User: The target is the PTS sucrose transporter subunit IIABC from Mycoplasmatota, possibly just one domain of it: MKVLCLCGSGMGTSMIIKMKVSQALKELGINGSVEALGLGQGKSVANNYDVILCTQNFVSEVNTKAQVYGLKNIMNLDEIKAALNDAKEKGIN

The starting design is a 65-residue minibinder: PSVMQRFLSYLSRPIMKGEVLSREEREEAKRLYREVVRKYGPSDPEEMRGIEELLELNGMEDFLQ

In silico complex, binder last:
């Protein structure tokens, strides 16, 4: 499972999000990788990923075949795990 | 690189790559964490709580003491 997180700004925020998503993958027993990019860069490469995580306000800006999940708080481990578990249940690799 | 970036680089190795930090690397990461708390703690509590949770979940709760 290849996960892309679309994050806005903040020097440490993308690293923290990547580590939280990595933690969620481990807890769910999902083999996967995670990358974090800004909205502009991420939109152009979104089709290279299986799952997109972003805040709800960005969902309409992402046009991709990948499975997109809009979160209220992208740093919330429970929300991240719910999205990744849904993708796992749908057989998204 | 900022104190935050340096600290997070240490954390990412065990958390994202499954690496084990040496004793020296772990002590440096603890030192950087204390600097991060001092510099960012008053102004960004949500980010700091996110870091605390990662430390707790990955056997680094000794950093919080």
């Amino acid at each position: 499972m290849k996960v892309l997180c679309l994050c806005g700004s903040g020097m440490g925020t993308s690293m923290i999000i990547k580590m939280k998503v990595s933690q969620a993958l481990k807890e769910l027993g999902i083999n996967g990788s995670v990358e974090a990019l800004g909205l502009g860069q991420g939109k152009s490469v979104a089709n290279n990923y299986d799952v997109i995580l972003c805040t709800q306000n960005f969902v309409s800006e992402v046009n991709t075949k990948a499975q997109v999940y809009g979160l209220k708080n992208i740093m919330n481990l429970d929300e991240i795990k719910a999205a990744l578990n849904d993708a796992k249940e749908k057989g998204i690799n | 690189p900022s104190v935050m970036q340096r600290f997070l680089s240490y954390l990412s190795r065990p958390i994202m790559k499954g690496e084990v930090l040496s004793r020296e690397e772990r002590e440096e990461a603890k030192r950087l964490y204390r600097e991060v708390v001092r510099k960012y703690g008053p102004s960004d509590p949500e980010e700091m709580r996110g870091i605390e949770e990662l430390l707790e979940l990955n056997g680094m709760e000794d950093f919080l003491q």

Where do they meet?

Advisor: Binder helices 1 and 3 lie against a mostly helical site. The target offers a nonpolar patch at Met15, Ile16 and Met19, with the polar Thr13, Lys20 and Gln23 nearby. All structures and effects on binding here are computational judgments from a structure prediction model, not measurements.

User: What does L8F do to the binder?

Advisor: It is predicted to bind worse. Binder Leu8, in helix 1, nestles against the target's Gly12, Met15, Ile16 and Met19. With phenylalanine, the binder cannot be placed reliably. The rigid ring may be too bulky for this spot.

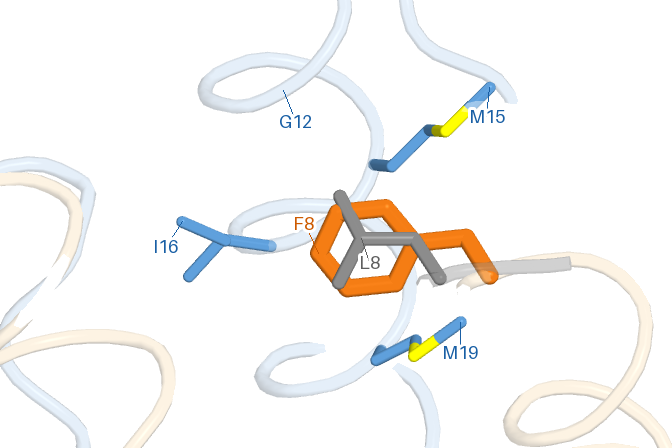
L8F beside target Gly12, Met15, Ile16 and Met19, with the old side chain gray, the new one orange and target residues blue. In every panel, a dashed line is a polar contact in that particular model; a bond that most other predictions lack is treated as absent in the text.

User: What about Y10F?

Advisor: Predicted affinity is about the same. This helix 1 position has no consistent target contact with or without the hydroxyl. A hydrogen bond from the binder's Gly50 backbone to target Lys20 disappears, at no evident cost. The starting design remains the parent, the best so far, on which each mutant is built.

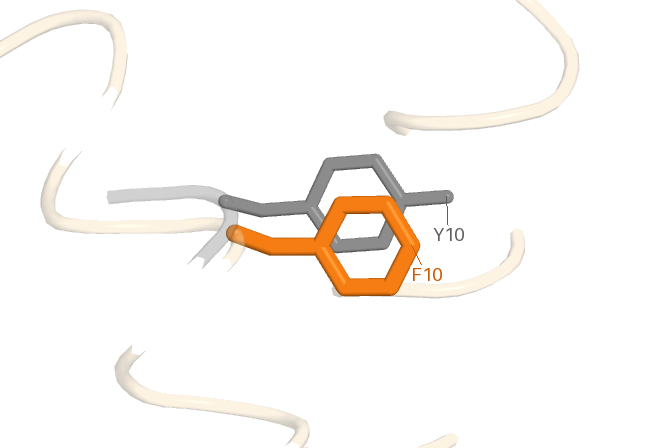
Y10F, with no target residue near enough to draw.

User: And M16I?

Advisor: It ranks level with the parent, so binder Met16 stays. Either side chain reaches from helix 1 to the target's Lys18 and Met19, which suggests that nonpolar contact matters more here than exact shape.

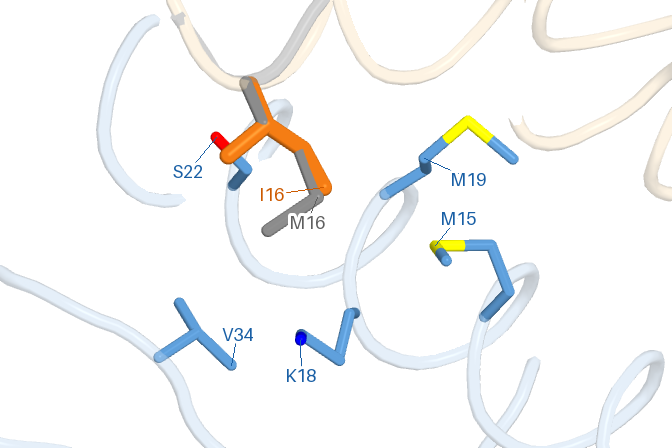
M16I with target Met15, Lys18, Met19, Ser22 and Val34.

User: How does N58W fare?

Advisor: This mutation is expected to hurt. Binder Asn58, in helix 3, forms a hydrogen bond with target Gln23, whereas the mutant has no dependable binding arrangement. A large indole probably cannot stand in for the compact amide.

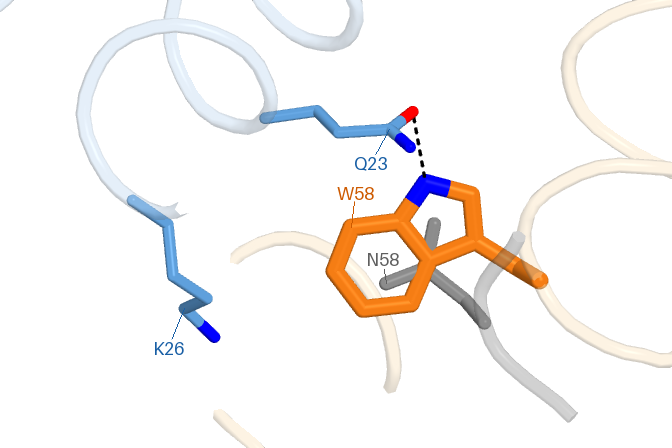
N58W near target Gln23 and Lys26.

User: What happens with E53V?

Advisor: Predicted affinity is far lower. Binder Glu53, in helix 3, makes a salt bridge with target Lys20, and the mutant's placement is uncertain. Valine has no charge to pair with the lysine and is also less suited to a helix, so both changes could contribute.

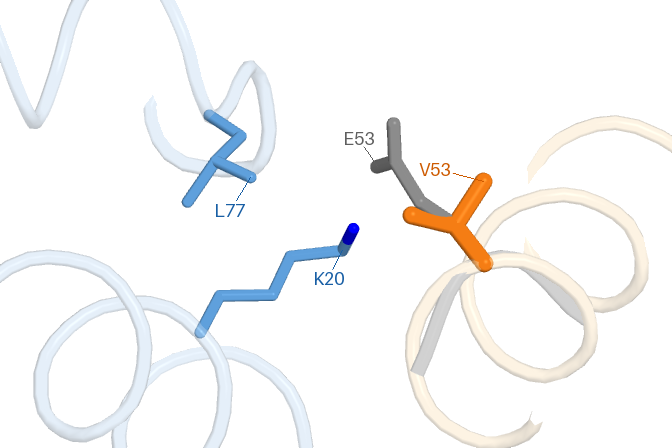
E53V laid onto the parent's pose, beside target Lys20 and Leu77.

User: What does L8V do?

Advisor: It ranks worse, and no trustworthy complex emerges. Valine is shorter than leucine and branches closer to the backbone, so it may not cover the target's Gly12, Met15, Ile16 and Met19 as well. Taken with L8F, this points to a preference for leucine's size and shape.

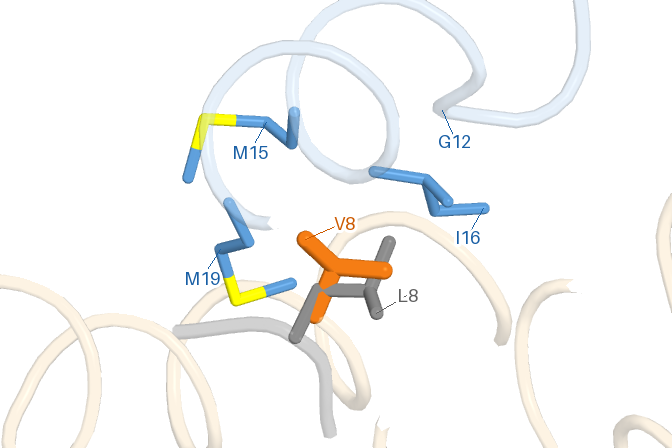
L8V among target Gly12, Met15, Ile16 and Met19.

User: And G50A?

Advisor: This mutant is predicted to bind far better and becomes the parent. Binder Gly50, in helix 3, offers a backbone hydrogen bond to target Lys20, while alanine rests against target Met75. The added methyl may fill a small gap, and alanine generally steadies a helix better than glycine. The gain comes even though binder Glu47 loses its hydrogen bond to the backbone of target Thr13.

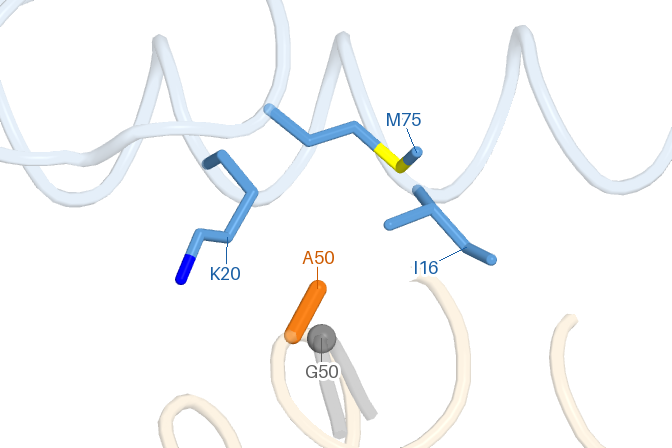
G50A with target Ile16, Lys20 and Met75.

User: How does E53V behave on this parent?

Advisor: Again it ranks far worse. Binder Glu53 now lies against target Leu77 as well as pairing with target Lys20, and with valine the binding geometry is unresolved. The new alanine evidently does not make up for losing the glutamate.

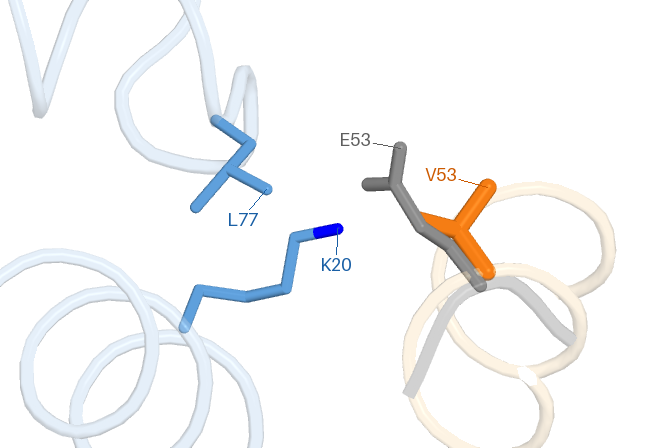
E53V superimposed on the parent's pose, with target Lys20 and Leu77.

User: What about reversing the charge with E53K?

Advisor: That is expected to hurt greatly. The mutant has no reliable pose from which to read contacts, but a likely cause is that attraction between binder Glu53 and target Lys20 gives way to repulsion between two lysines.

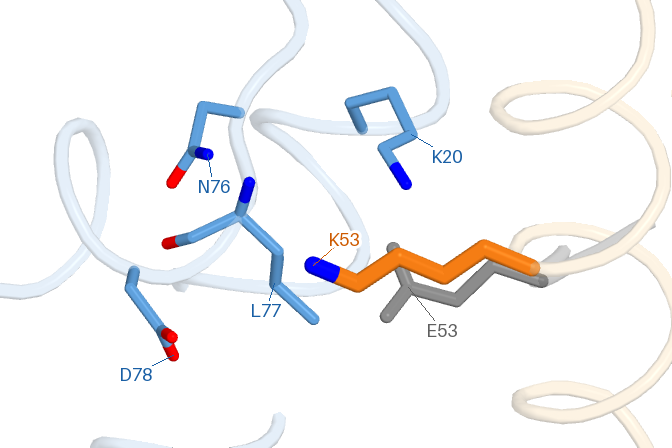
E53K laid onto the parent's pose, near target Lys20, Asn76, Leu77 and Asp78.

User: What does Q5M do?

Advisor: Predicted affinity is higher, and the mutation is carried forward with G50A. In the parent, binder Gln5 in helix 1 already touches target Met11, and methionine keeps that partner. Trading a polar amide for a flexible, nonpolar side chain plausibly makes a better match for the target's methionine.

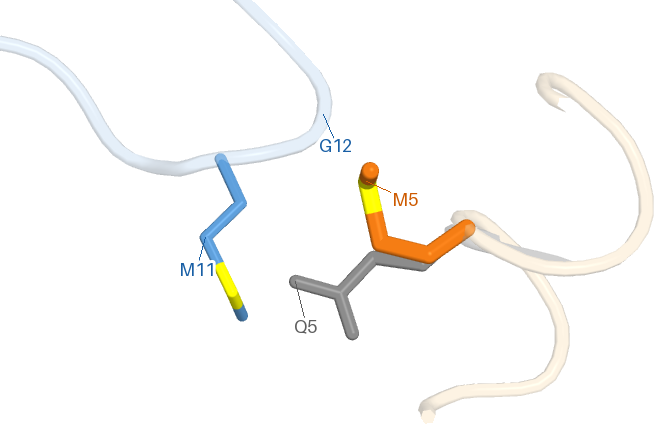
Q5M beside target Met11 and Gly12.

User: And E47Q?

Advisor: It is predicted to bind about as well as the parent and is not kept. Binder Glu47, in helix 3, hydrogen-bonds to target Thr13 and leans on the target's Ile16 and Met75. Glutamine retains the hydrogen bond and the contact with target Ile16, though not the one with target Met75. The negative charge seems dispensable here.

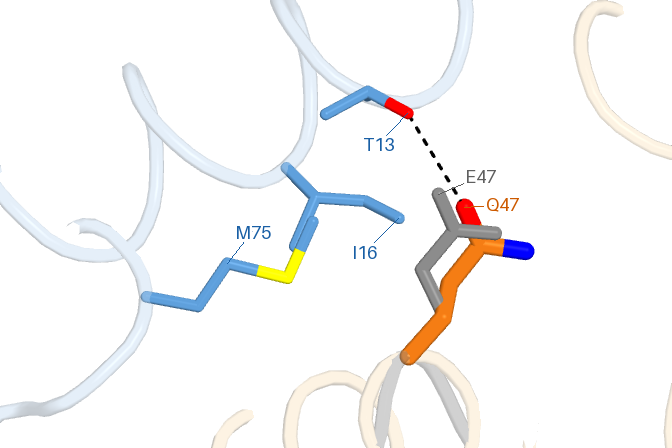
E47Q with target Thr13, Ile16 and Met75.

User: What if A50G restores the glycine?

Advisor: The mutant ranks worse, so alanine stays. In this parent, binder Ala50 only grazes the target's Ile16, Lys20 and Met75, and glycine keeps just a faint touch on that lysine. With contacts so light, some of alanine's advantage may come from supporting helix 3.

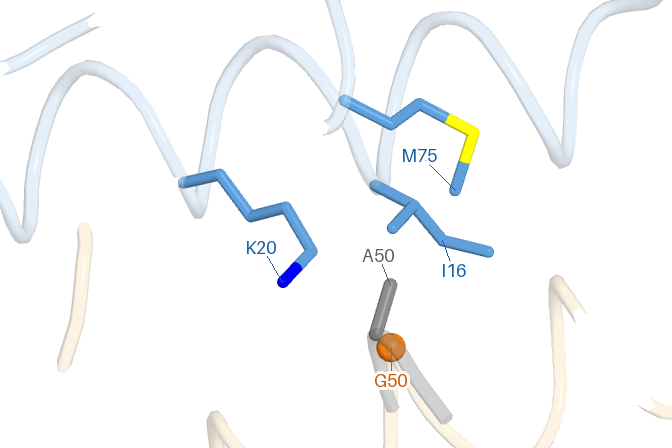
A50G beside target Ile16, Lys20 and Met75.

User: How does I15E fare?

Advisor: It is predicted to bind far worse. Binder Ile15, in helix 1, helps cover target Met19, and the glutamate mutant cannot be positioned with confidence. Placing a carboxylate against methionine would strip water from the charge without supplying a partner, which may explain the drop.

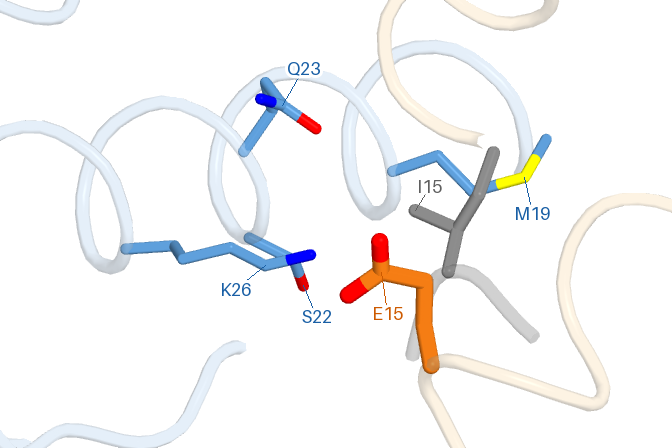
I15E overlaid on the parent's pose, with target Met19, Ser22, Gln23 and Lys26.

User: What happens with E47K?

Advisor: Predicted affinity is essentially unchanged. Lysine keeps the contact with target Ile16, gives up those with the target's Thr13 and Met75, and hydrogen-bonds to the backbone of target Met11. The binder's Ser2 and Met4 also come to rest on that methionine. The new contacts may offset the lost ones, and the parent keeps Glu47.

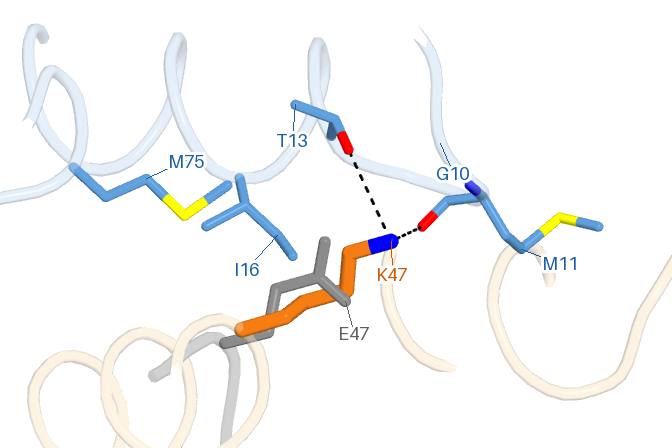
E47K with target Gly10, Met11, Thr13, Ile16 and Met75.

User: And D44R?

Advisor: This mutation is expected to help, and it joins Q5M and G50A in the parent. Position 44 lies in a binder loop, where neither aspartate nor arginine touches the target consistently, so the contacts do not explain the gain. An effect on the binder's overall charge or loop shape is possible, but that is conjecture.

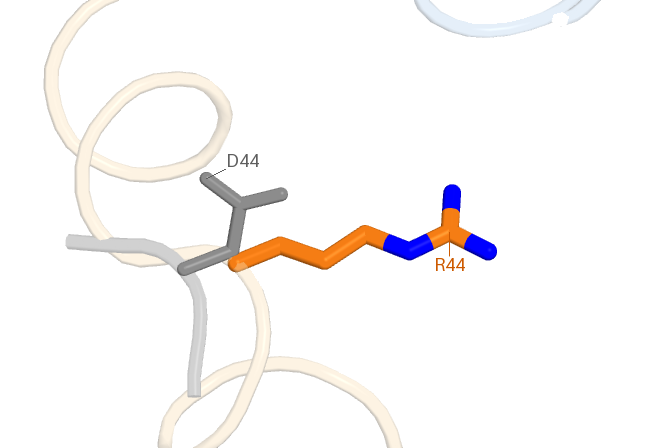
D44R, with no target residue close enough to show.

User: What does E53L do?

Advisor: It ranks far worse. Leucine preserves the glutamate's contact with target Leu77 but loses the salt bridge to target Lys20, and binder Ala50 no longer sits against target Met75. Since leucine suits a helix well, the missing charge looks like the common problem for both leucine and valine.

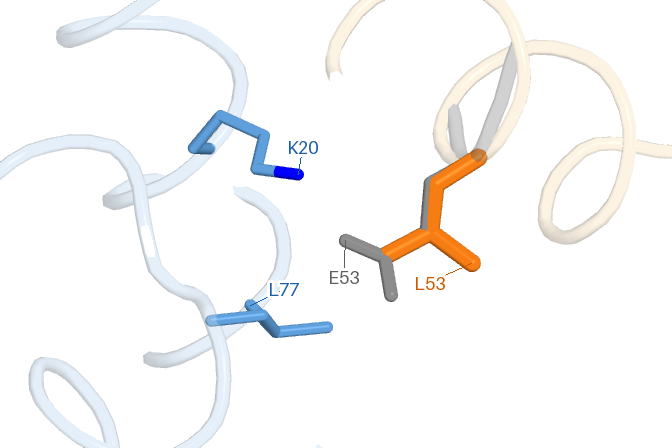
E53L beside target Lys20 and Leu77.

User: What about N58T?

Advisor: Predicted affinity is much lower. Binder Asn58 hydrogen-bonds to target Gln23, which threonine merely brushes. Threonine is polar too, but its hydroxyl sits nearer the backbone and probably lacks the reach or angle. A new contact between binder Met5 and target Met15 does not compensate.

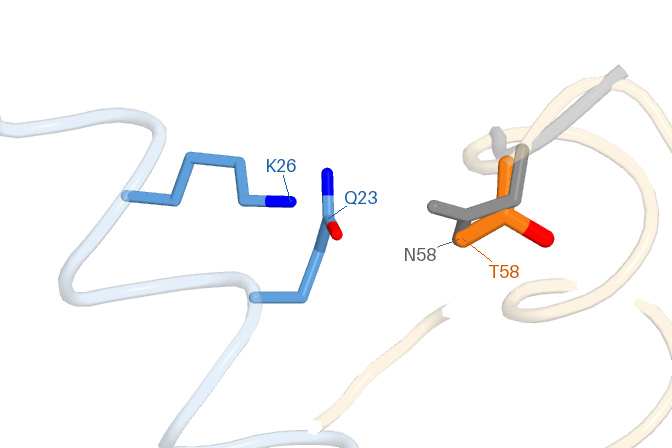
N58T near target Gln23 and Lys26.

User: And E53R?

Advisor: This mutant is predicted to bind far worse. Arginine makes only glancing contact with target Lys20, losing both the salt bridge and the packing against target Leu77. As with lysine, a long polar side chain seems to be no substitute when its charge is positive.

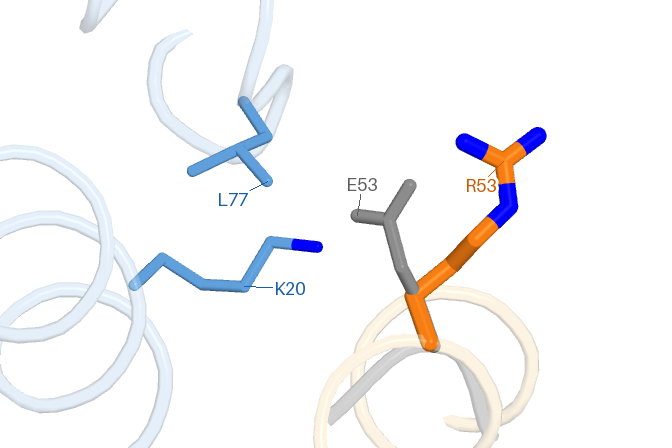
E53R with target Lys20 and Leu77.

User: Which design ranks best overall?

Advisor: The one carrying Q5M/D44R/G50A, which ranks far better than the start and has a confidently predicted interface. Its sequence is: PSVMMRFLSYLSRPIMKGEVLSREEREEAKRLYREVVRKYGPSRPEEMRAIEELLELNGMEDFLQ

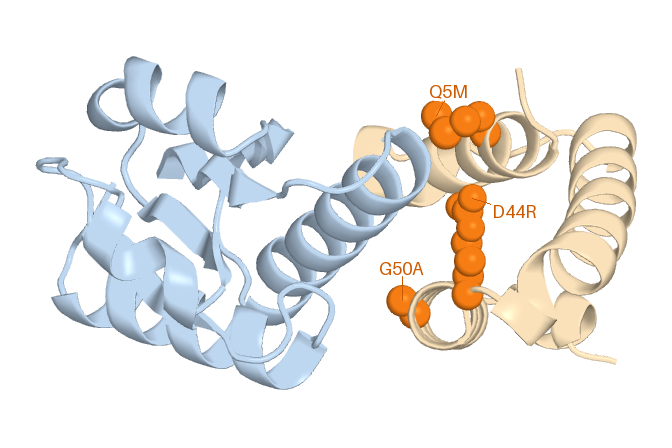
The whole final complex, with the target pale blue, the binder pale orange and the side chains changed by Q5M/D44R/G50A as orange spheres.

User: What does this target want from a binder?

Advisor: The predictions favor nonpolar cover for the target's Ile16 and Met19, supplied mainly by the binder's Leu8, Leu11, Ile15, Met16, Ile51 and Leu54. Leucine is preferred to phenylalanine or valine at binder position 8, and glutamate is best avoided at 15. They also favor binder Met5 against target Met11, and alanine over glycine at binder position 50, near target Met75.

Among polar contacts, they favor keeping binder Glu53 opposite target Lys20, where the nonpolar and positive replacements all rank far worse, and binder Asn58 opposite target Gln23, where tryptophan and threonine both fall short. Arginine is preferred to aspartate in the binder's loop at 44, for reasons that remain unclear. Elsewhere the binder has more freedom: phenylalanine at 10, isoleucine at 16, and glutamine or lysine at 47 each leave predicted binding about the same.